# Nanobody replacements against a Roseburia methyltransferase domain protein

The target was a methyltransferase domain protein from Roseburia, possibly a single domain of the full protein. The site was mostly helical, taking in a stretch from its early sequence, nearby aromatic and polar residues, and an acidic patch near the C-terminus.

Target sequence: MRDIQKYTSDYDCMDDPANRFETEYQVVYRRKKVLEELKRYQHDTILEVGCGLDSYVNYITEFKKAVVVEPSPKFAEKAKNELDKDGRVTVICSTLEKAVKMLEHQTFDFIIVSGLLNEIEEPVDFLKSIKRLCKNCHTVIHVNVANADSVHRLWAVEMGLIKNPCEASERNKKFQQTILESAEEGAIEILDMGSYFLKPFSHKQMMQCIEQGILTETLIDGLDKMVKYFPEYGSEIYINYRMK

Starting nanobody: QVQLQESGGGLVQAGGSLRLSCAASGGTRSLKTTGWFRQAPGKEREFVAASIGIYGLEYYADSVRGRFTISRDNAKNTVYLEMNSLKPEDTAVYYCAAAKKPAGERQFKKDVDFWGQGTQVTVSS

Predicted starting complex, target first:
Amino acid sequence: MRDIQKYTSDYDCMDDPANRFETEYQVVYRRKKVLEELKRYQHDTILEVGCGLDSYVNYITEFKKAVVVEPSPKFAEKAKNELDKDGRVTVICSTLEKAVKMLEHQTFDFIIVSGLLNEIEEPVDFLKSIKRLCKNCHTVIHVNVANADSVHRLWAVEMGLIKNPCEASERNKKFQQTILESAEEGAIEILDMGSYFLKPFSHKQMMQCIEQGILTETLIDGLDKMVKYFPEYGSEIYINYRMK
Amino acid sequence: QVQLQESGGGLVQAGGSLRLSCAASGGTRSLKTTGWFRQAPGKEREFVAASIGIYGLEYYADSVRGRFTISRDNAKNTVYLEMNSLKPEDTAVYYCAAAKKPAGERQFKKDVDFWGQGTQVTVSS
Repeated sequence: MRDIQKYTSDYDCMDDPANRFETEYQVVYRRKKVLEELKRYQHDTILEVGCGLDSYVNYITEFKKAVVVEPSPKFAEKAKNELDKDGRVTVICSTLEKAVKMLEHQTFDFIIVSGLLNEIEEPVDFLKSIKRLCKNCHTVIHVNVANADSVHRLWAVEMGLIKNPCEASERNKKFQQTILESAEEGAIEILDMGSYFLKPFSHKQMMQCIEQGILTETLIDGLDKMVKYFPEYGSEIYINYRMK
Repeated sequence: QVQLQESGGGLVQAGGSLRLSCAASGGTRSLKTTGWFRQAPGKEREFVAASIGIYGLEYYADSVRGRFTISRDNAKNTVYLEMNSLKPEDTAVYYCAAAKKPAGERQFKKDVDFWGQGTQVTVSS
């Protein structure tokens, strides 16, 4: 995990239009996709790895047990305050890597890794921690990351506004390739993959257009639906996989 | 600017049914969470049901689960509460409630952005 203090503080700047778009729109459509994919698989037992300001468990009604692992004390406390009266839910203030010893004797049907890989310094070690929690190869892991090939980034390259994707986008491409290679080697099975939420402009530009009334809620919902015609170019990608 | 208008309340005998409606107007952005609370005389306002349309998600208080159904007509900007197998304990003023953001049950109980005026439901024994 990158600097926990920086990770925590990045959510405090609400004057930034990009942060407003992230919290008001990107997170909403990311959650929509996570909930859609969760419904496709058995999820009596759920592990959420990193919950930020708003745990997915607040939006899941049909489960028997859920564990939320969140390294930020501020975010973990918020999740505890929201979820502590539900006896089915445990919130652990820890990195996943440190929590594995407490969790490795439990089974999980569904593991959520959402919006987190940009914050991980050592993705391979993180994925090894996930593997240790997949005892019987029936666990489905849902992971999502920013898409380096999102239409807004490709458009900016073609317009000459940027030369290359940012470092995080390059890391996300490498992560995707690592998963594909693991599947080719027979170590994992990819159950489904795709992208979601078509975003033609940067976070800042989207939020400016929304606040000026240029992009309506109907148009934004339409952009999410249009991803089916442009399946490689959504703002974020997801992969559902399991261990072999 | 957002206004919520309830209708459909009234008097019904135990075991009967009513359908409440809540029409929303006056906003430039969609309401992400809509739902119902109720308040019986001398009691605190309590959560009844809510819907988050973008997630296809509906939740109910334990006391009404299986008897009440929340639904939505997006074309009319209207949310419904279909109440079946009514009991005298369901007698209350029912309030439409809404939030600008998606909200799970625990969050919605704390953070309602807009309230309706309420409609009386009376269930006689």

Residues are numbered sequentially along each chain, not by an antibody scheme. All structures and changes in binding came from computation, not experiment. Each round modified the parent, meaning the best design so far, and was compared with it.

## Round 1: S30D and I54A

The pair S30D in CDR1 and I54A in CDR2 was predicted to bind far worse, and the starting design remained the parent. Binder Ser30 had only grazed target Glu217, while Ile54 had rested against target Val28, Tyr29 and Lys32. The variant could not be placed reliably. Alanine may have given up useful nonpolar contact, or aspartate may have been repelled by Glu217, but the effects were not separated.

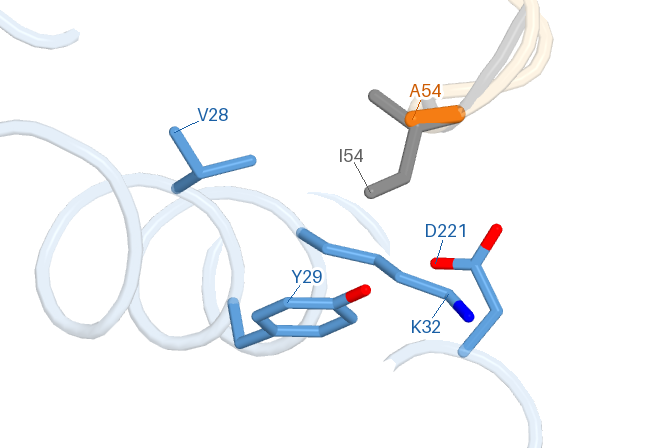
I54A beside target Val28, Tyr29, Lys32 and Asp221, with the old side chain gray, the new one orange and target residues blue. Each close-up shows one of several predicted models, with close polar atoms joined by dashes; only those that persist from model to model count as bonds in the text.

## Round 2: G56T and G104P

Together, G56T in CDR2 and G104P in CDR3 ranked higher in the prediction, and both were carried forward. Thr56 made a backbone hydrogen bond to target Lys39, and Pro104 settled against target Asn58 and Tyr59, where the glycines had made only marginal contact. Binder Arg29 gained a hydrogen bond to target Thr218, while binder Pro102 and Gln107 lost theirs to target Tyr59, and Gln107 left Asn58. Proline's stiff, nonpolar ring plausibly suited this surface, though neither replacement could be credited alone.

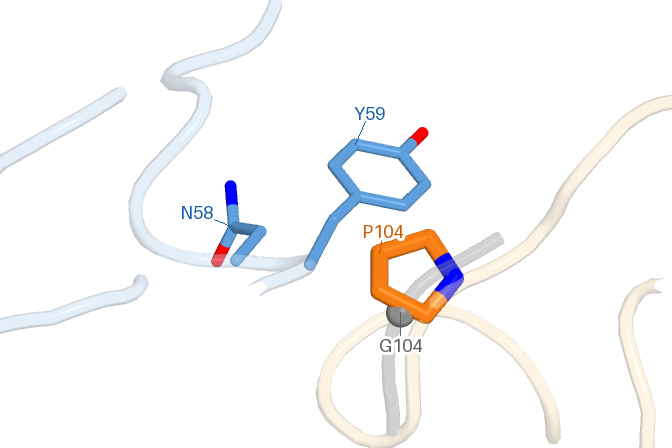
G104P with target Asn58 and Tyr59.

## Round 3: R106V

R106V in CDR3 outperformed the parent in silico and was kept. Arg106 had lain along target Glu82 and Leu83, hydrogen bonded to the Glu82 backbone and formed a salt bridge with Asp86, but it also sat near target Arg88. Valine retained only the contact with Glu82. Removing the like-charge pairing and a long, flexible side chain may have outweighed the lost bonds.

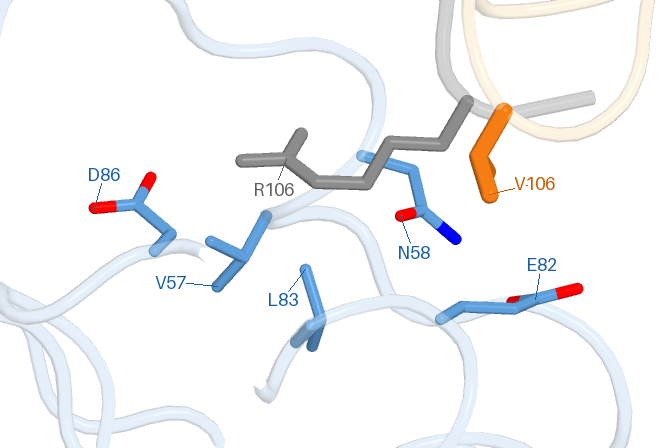
R106V with target Val57, Asn58, Glu82, Leu83 and Asp86.

## Round 4: L57Y

L57Y in CDR2 was computed to be highly unfavorable and was dropped. Binder Leu57 had leaned on target Tyr59, and with tyrosine in its place no dependable binding geometry emerged. The larger, rigid ring may not have fitted the space.

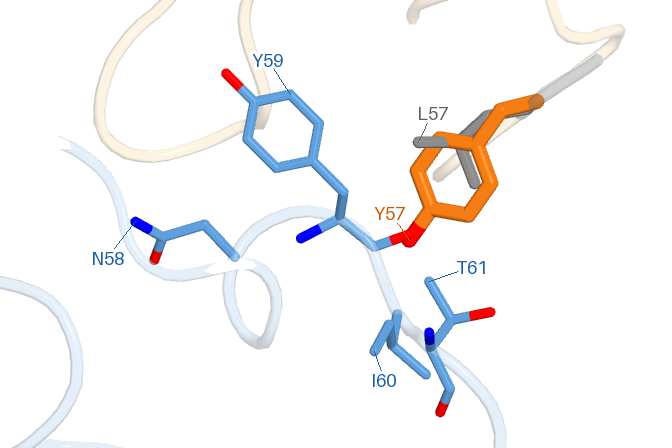
L57Y laid onto the parent's pose, with target Asn58, Tyr59, Ile60 and Thr61.

## Round 5: Y55F

With Y55F in CDR2, the design fell far behind in the prediction, so the parent stood. Binder Tyr55 had nestled among target Val28, Arg31, Lys32, Leu35 and Tyr59. It hydrogen bonded to Arg31 and the Val28 backbone, and through its own backbone to Lys39. The variant's placement was uncertain. Since phenylalanine lacks only the hydroxyl, that group's hydrogen bonding was probably central to the fit.

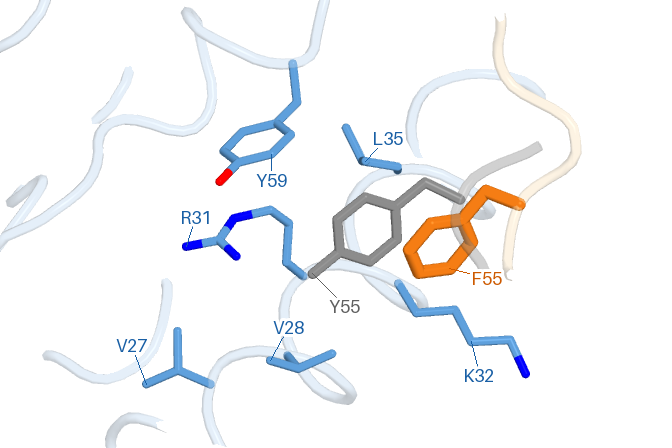
Y55F laid onto the parent's pose, with target Val27, Val28, Arg31, Lys32, Leu35 and Tyr59.

## Round 6: Q107R

Q107R in CDR3 left predicted binding about the same and was not adopted. Gln107 had hydrogen bonded to target Asp54 and Glu82. Arginine formed salt bridges with both, lay against Glu82 and added a hydrogen bond to target Tyr59, but came close to target Lys78. That repulsion may have cancelled the gains.

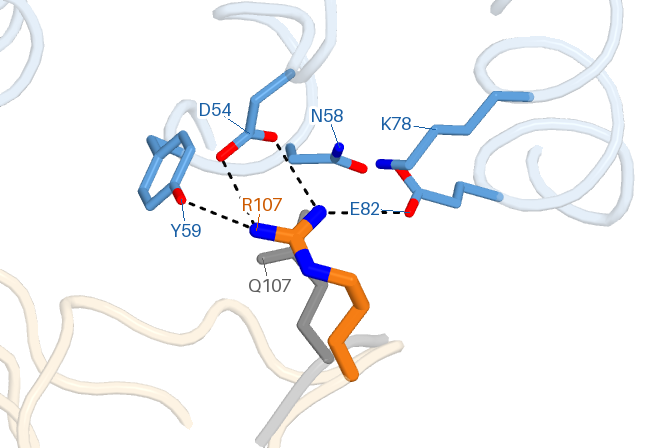
Q107R with target Asp54, Asn58, Tyr59, Lys78 and Glu82.

## Round 7: V106K

V106K in CDR3 underperformed in silico, and valine stayed. Where Val106 had sat against target Glu82, lysine only brushed Glu82 and Asp86. Binder Gln107 lost its hydrogen bond to target Asp54, although binder Tyr59 gained contact with target Thr61. Taken with round 3, this suggested that a compact nonpolar residue suited the position better than a long, positive one.

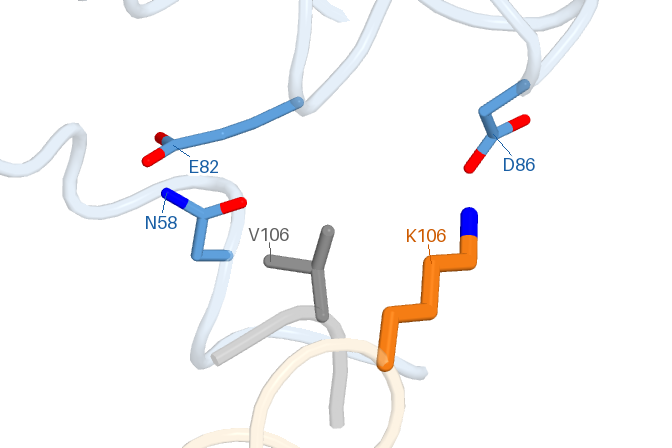
V106K with target Asn58, Glu82 and Asp86.

## Round 8: L57A

The CDR2 replacement L57A ranked far lower in the prediction and was discarded. Alanine hardly reached target Lys39 and Tyr59, giving up leucine's close fit against the latter. A new contact between binder Tyr59 and target Thr61 did not compensate. With both tyrosine and alanine faring poorly, the position appeared to need something near leucine's size and shape.

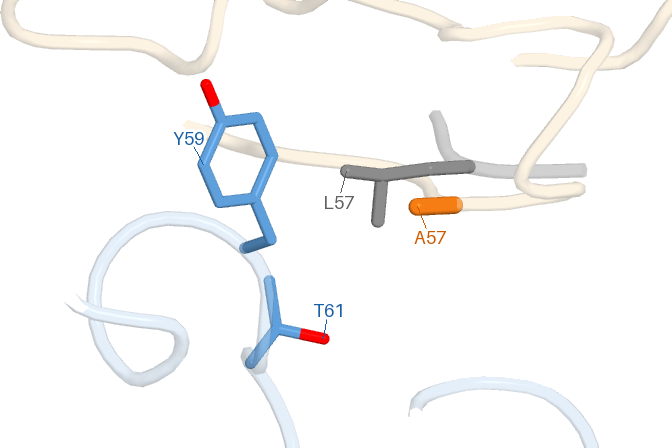
L57A with target Tyr59 and Thr61.

## Round 9: I54F and Y55Q

Combining I54F and Y55Q in CDR2 was predicted to give much worse binding, and neither was kept. Binder Ile54 had lain against target Tyr29 and Lys32, beside the Tyr55 pocket. No trustworthy complex was obtained for the variant. Losing the tyrosine could have been enough, so the effect of phenylalanine at 54 remained unknown.

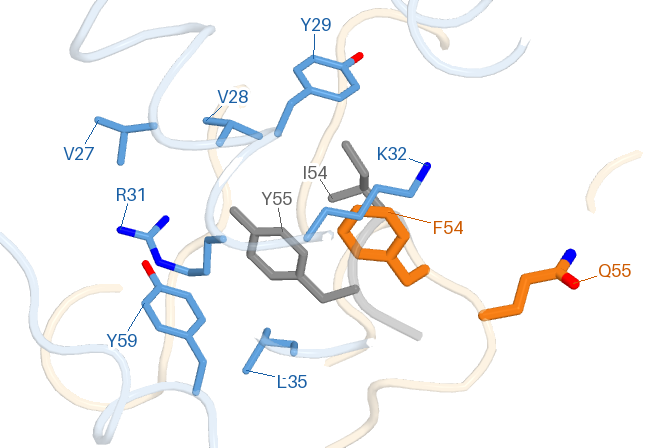
I54F and Y55Q laid onto the parent's pose, with target Val27, Val28, Tyr29, Arg31, Lys32, Leu35 and Tyr59.

## Round 10: K32E and Y55E

K32E in CDR1 with Y55E in CDR2 was computed to be strongly unfavorable, leaving the parent unchanged. Binder Lys32 had formed a salt bridge with target Glu217, and the variant had no well-defined position on the target. Reversing that charge could have introduced repulsion, while glutamate at 55 lacked the ring that had filled the pocket. Either might have been responsible.

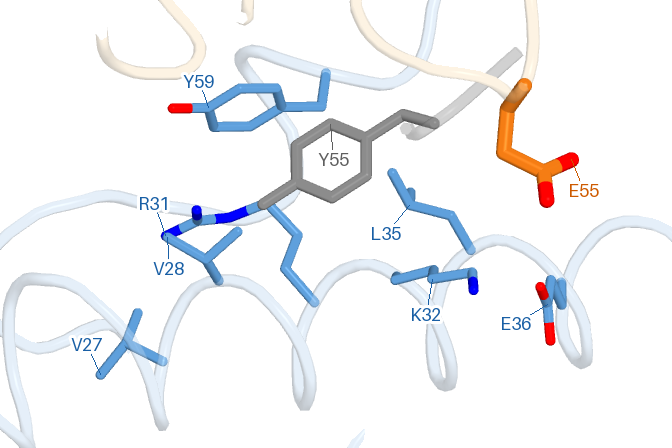
Y55E laid onto the parent's pose, with target Val27, Val28, Arg31, Lys32, Leu35, Glu36 and Tyr59.

## Round 11: K32H and P102I

The variant carrying K32H in CDR1 and P102I in CDR3 came out far behind in the prediction and was set aside. Histidine reduced the salt bridge with target Glu217 to a hydrogen bond. Isoleucine kept proline's contact with target Val28 and also reached target Tyr59. Binder Arg29 and Gln107 lost their hydrogen bonds to target Thr218 and Asp54, respectively. The missing charge, a looser CDR3, or both could have contributed.

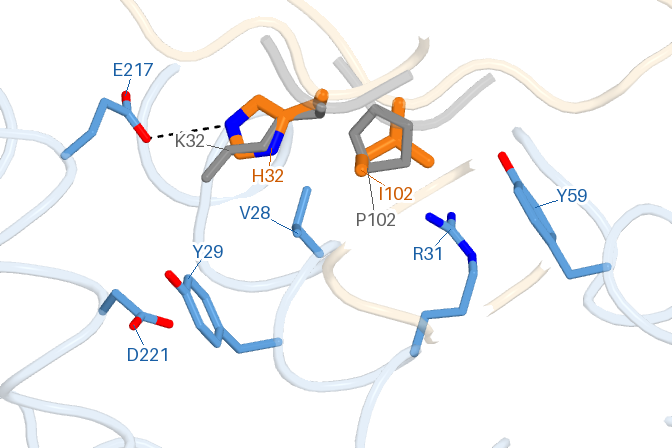
K32H and P102I with target Val28, Tyr29, Arg31, Tyr59, Glu217 and Asp221.

## Round 12: T56D

T56D in CDR2 came out ahead in the prediction and became the new parent. Thr56 had made a backbone hydrogen bond to target Lys39, whereas aspartate only skimmed that residue. The contacts did not explain the gain, though longer-range attraction to the lysine was possible.

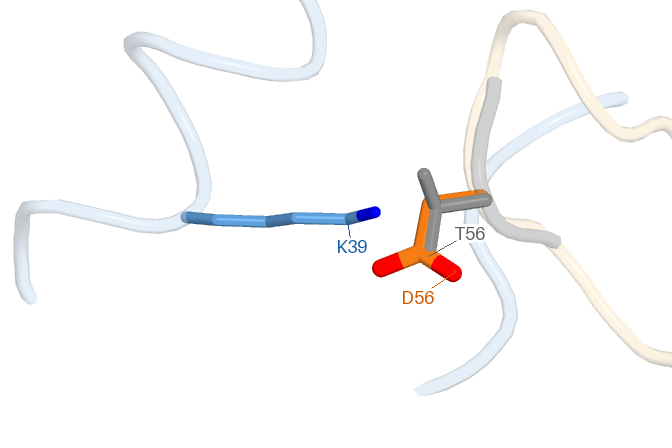
T56D with target Lys39.

## Round 13: Y55E and P102S

Y55E in CDR2 plus P102S in CDR3 underperformed by a wide margin in silico, and both were dropped. Glu55 formed a salt bridge with target Arg31 and touched Leu35, but lost tyrosine's other contacts. Ser102 traded proline's contact with target Val28 for a backbone hydrogen bond to target Tyr59.

Binder Lys32 left target Glu217 for the backbone of Glu24, and Val106 lost target Glu82. Binder Arg29 and Ile54 gained contact with target Glu217 and Val28, respectively. A salt bridge was probably a poor substitute for the filled pocket, although serine may have shared the blame.

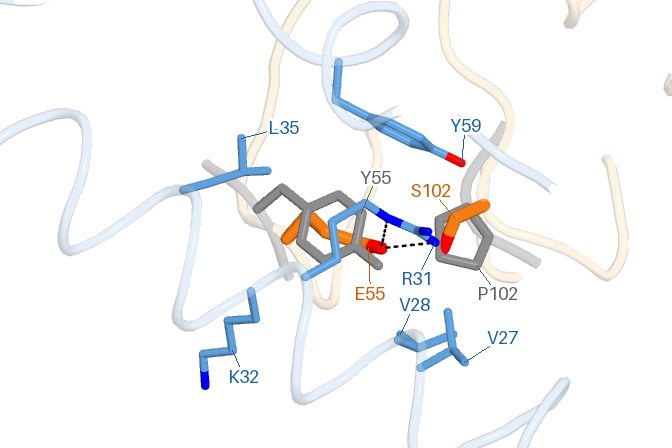
Y55E and P102S with target Val27, Val28, Arg31, Lys32, Leu35 and Tyr59.

## Round 14: Y55K

Y55K in CDR2 was predicted to bind far worse and was not retained. Without Tyr55's ring and hydrogen bonds, the nanobody could not be positioned with confidence. Lysine would also have brought positive charge near target Arg31 and Lys32, a likely further penalty.

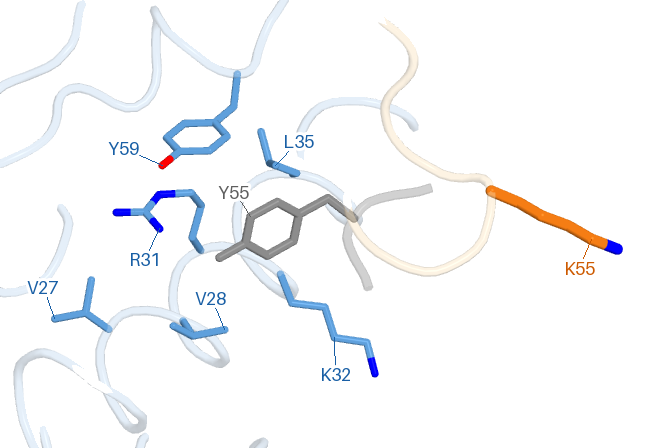
Y55K laid onto the parent's pose, with target Val27, Val28, Arg31, Lys32, Leu35 and Tyr59.

## The resulting design

The best design came from round 12 and differed from the start by G56D, G104P and R106V. It was predicted to bind far better than the starting nanobody, with a confidently modelled interface.

Final sequence: QVQLQESGGGLVQAGGSLRLSCAASGGTRSLKTTGWFRQAPGKEREFVAASIGIYDLEYYADSVRGRFTISRDNAKNTVYLEMNSLKPEDTAVYYCAAAKKPAPEVQFKKDVDFWGQGTQVTVSS

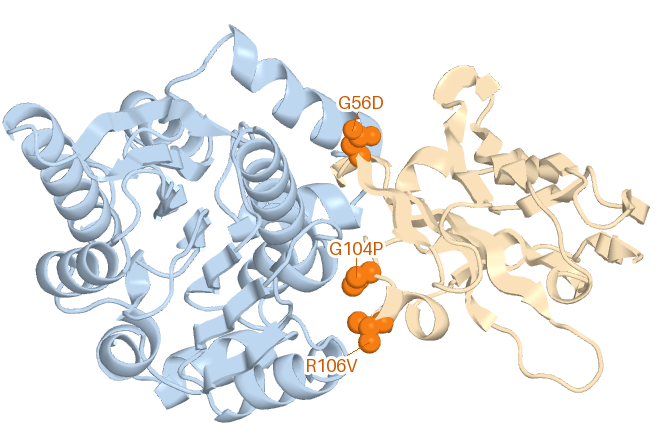
The final complex, with the target pale blue, the binder pale orange and side chains that differ from the start as orange spheres.

## What the predictions favored

The predictions favored an interface centered on CDR2. Binder position 55 called for tyrosine, with both ring and hydroxyl, in the pocket around target Val28, Arg31 and Leu35. Position 57 favored leucine against target Tyr59, which binder Ile52 and Pro104 also covered. Aspartate was preferred to threonine at 56, near target Lys39.

Around this core, binder 106 favored compact valine against target Glu82, and 107 accepted glutamine or arginine beside target Asp54 and Glu82. Binder Arg29 and Lys32 paired with target Asp221 and Glu217, while Ile54 and Pro102 supplied nonpolar contact. Variants altering 32, 54 or 102 all fared poorly, but each carried a second replacement, so those preferences were less certain.

The changes to avoid were replacing Tyr55, making 57 much larger or smaller, and placing a long, positive side chain at 106. Extra salt bridges did not by themselves improve predicted binding.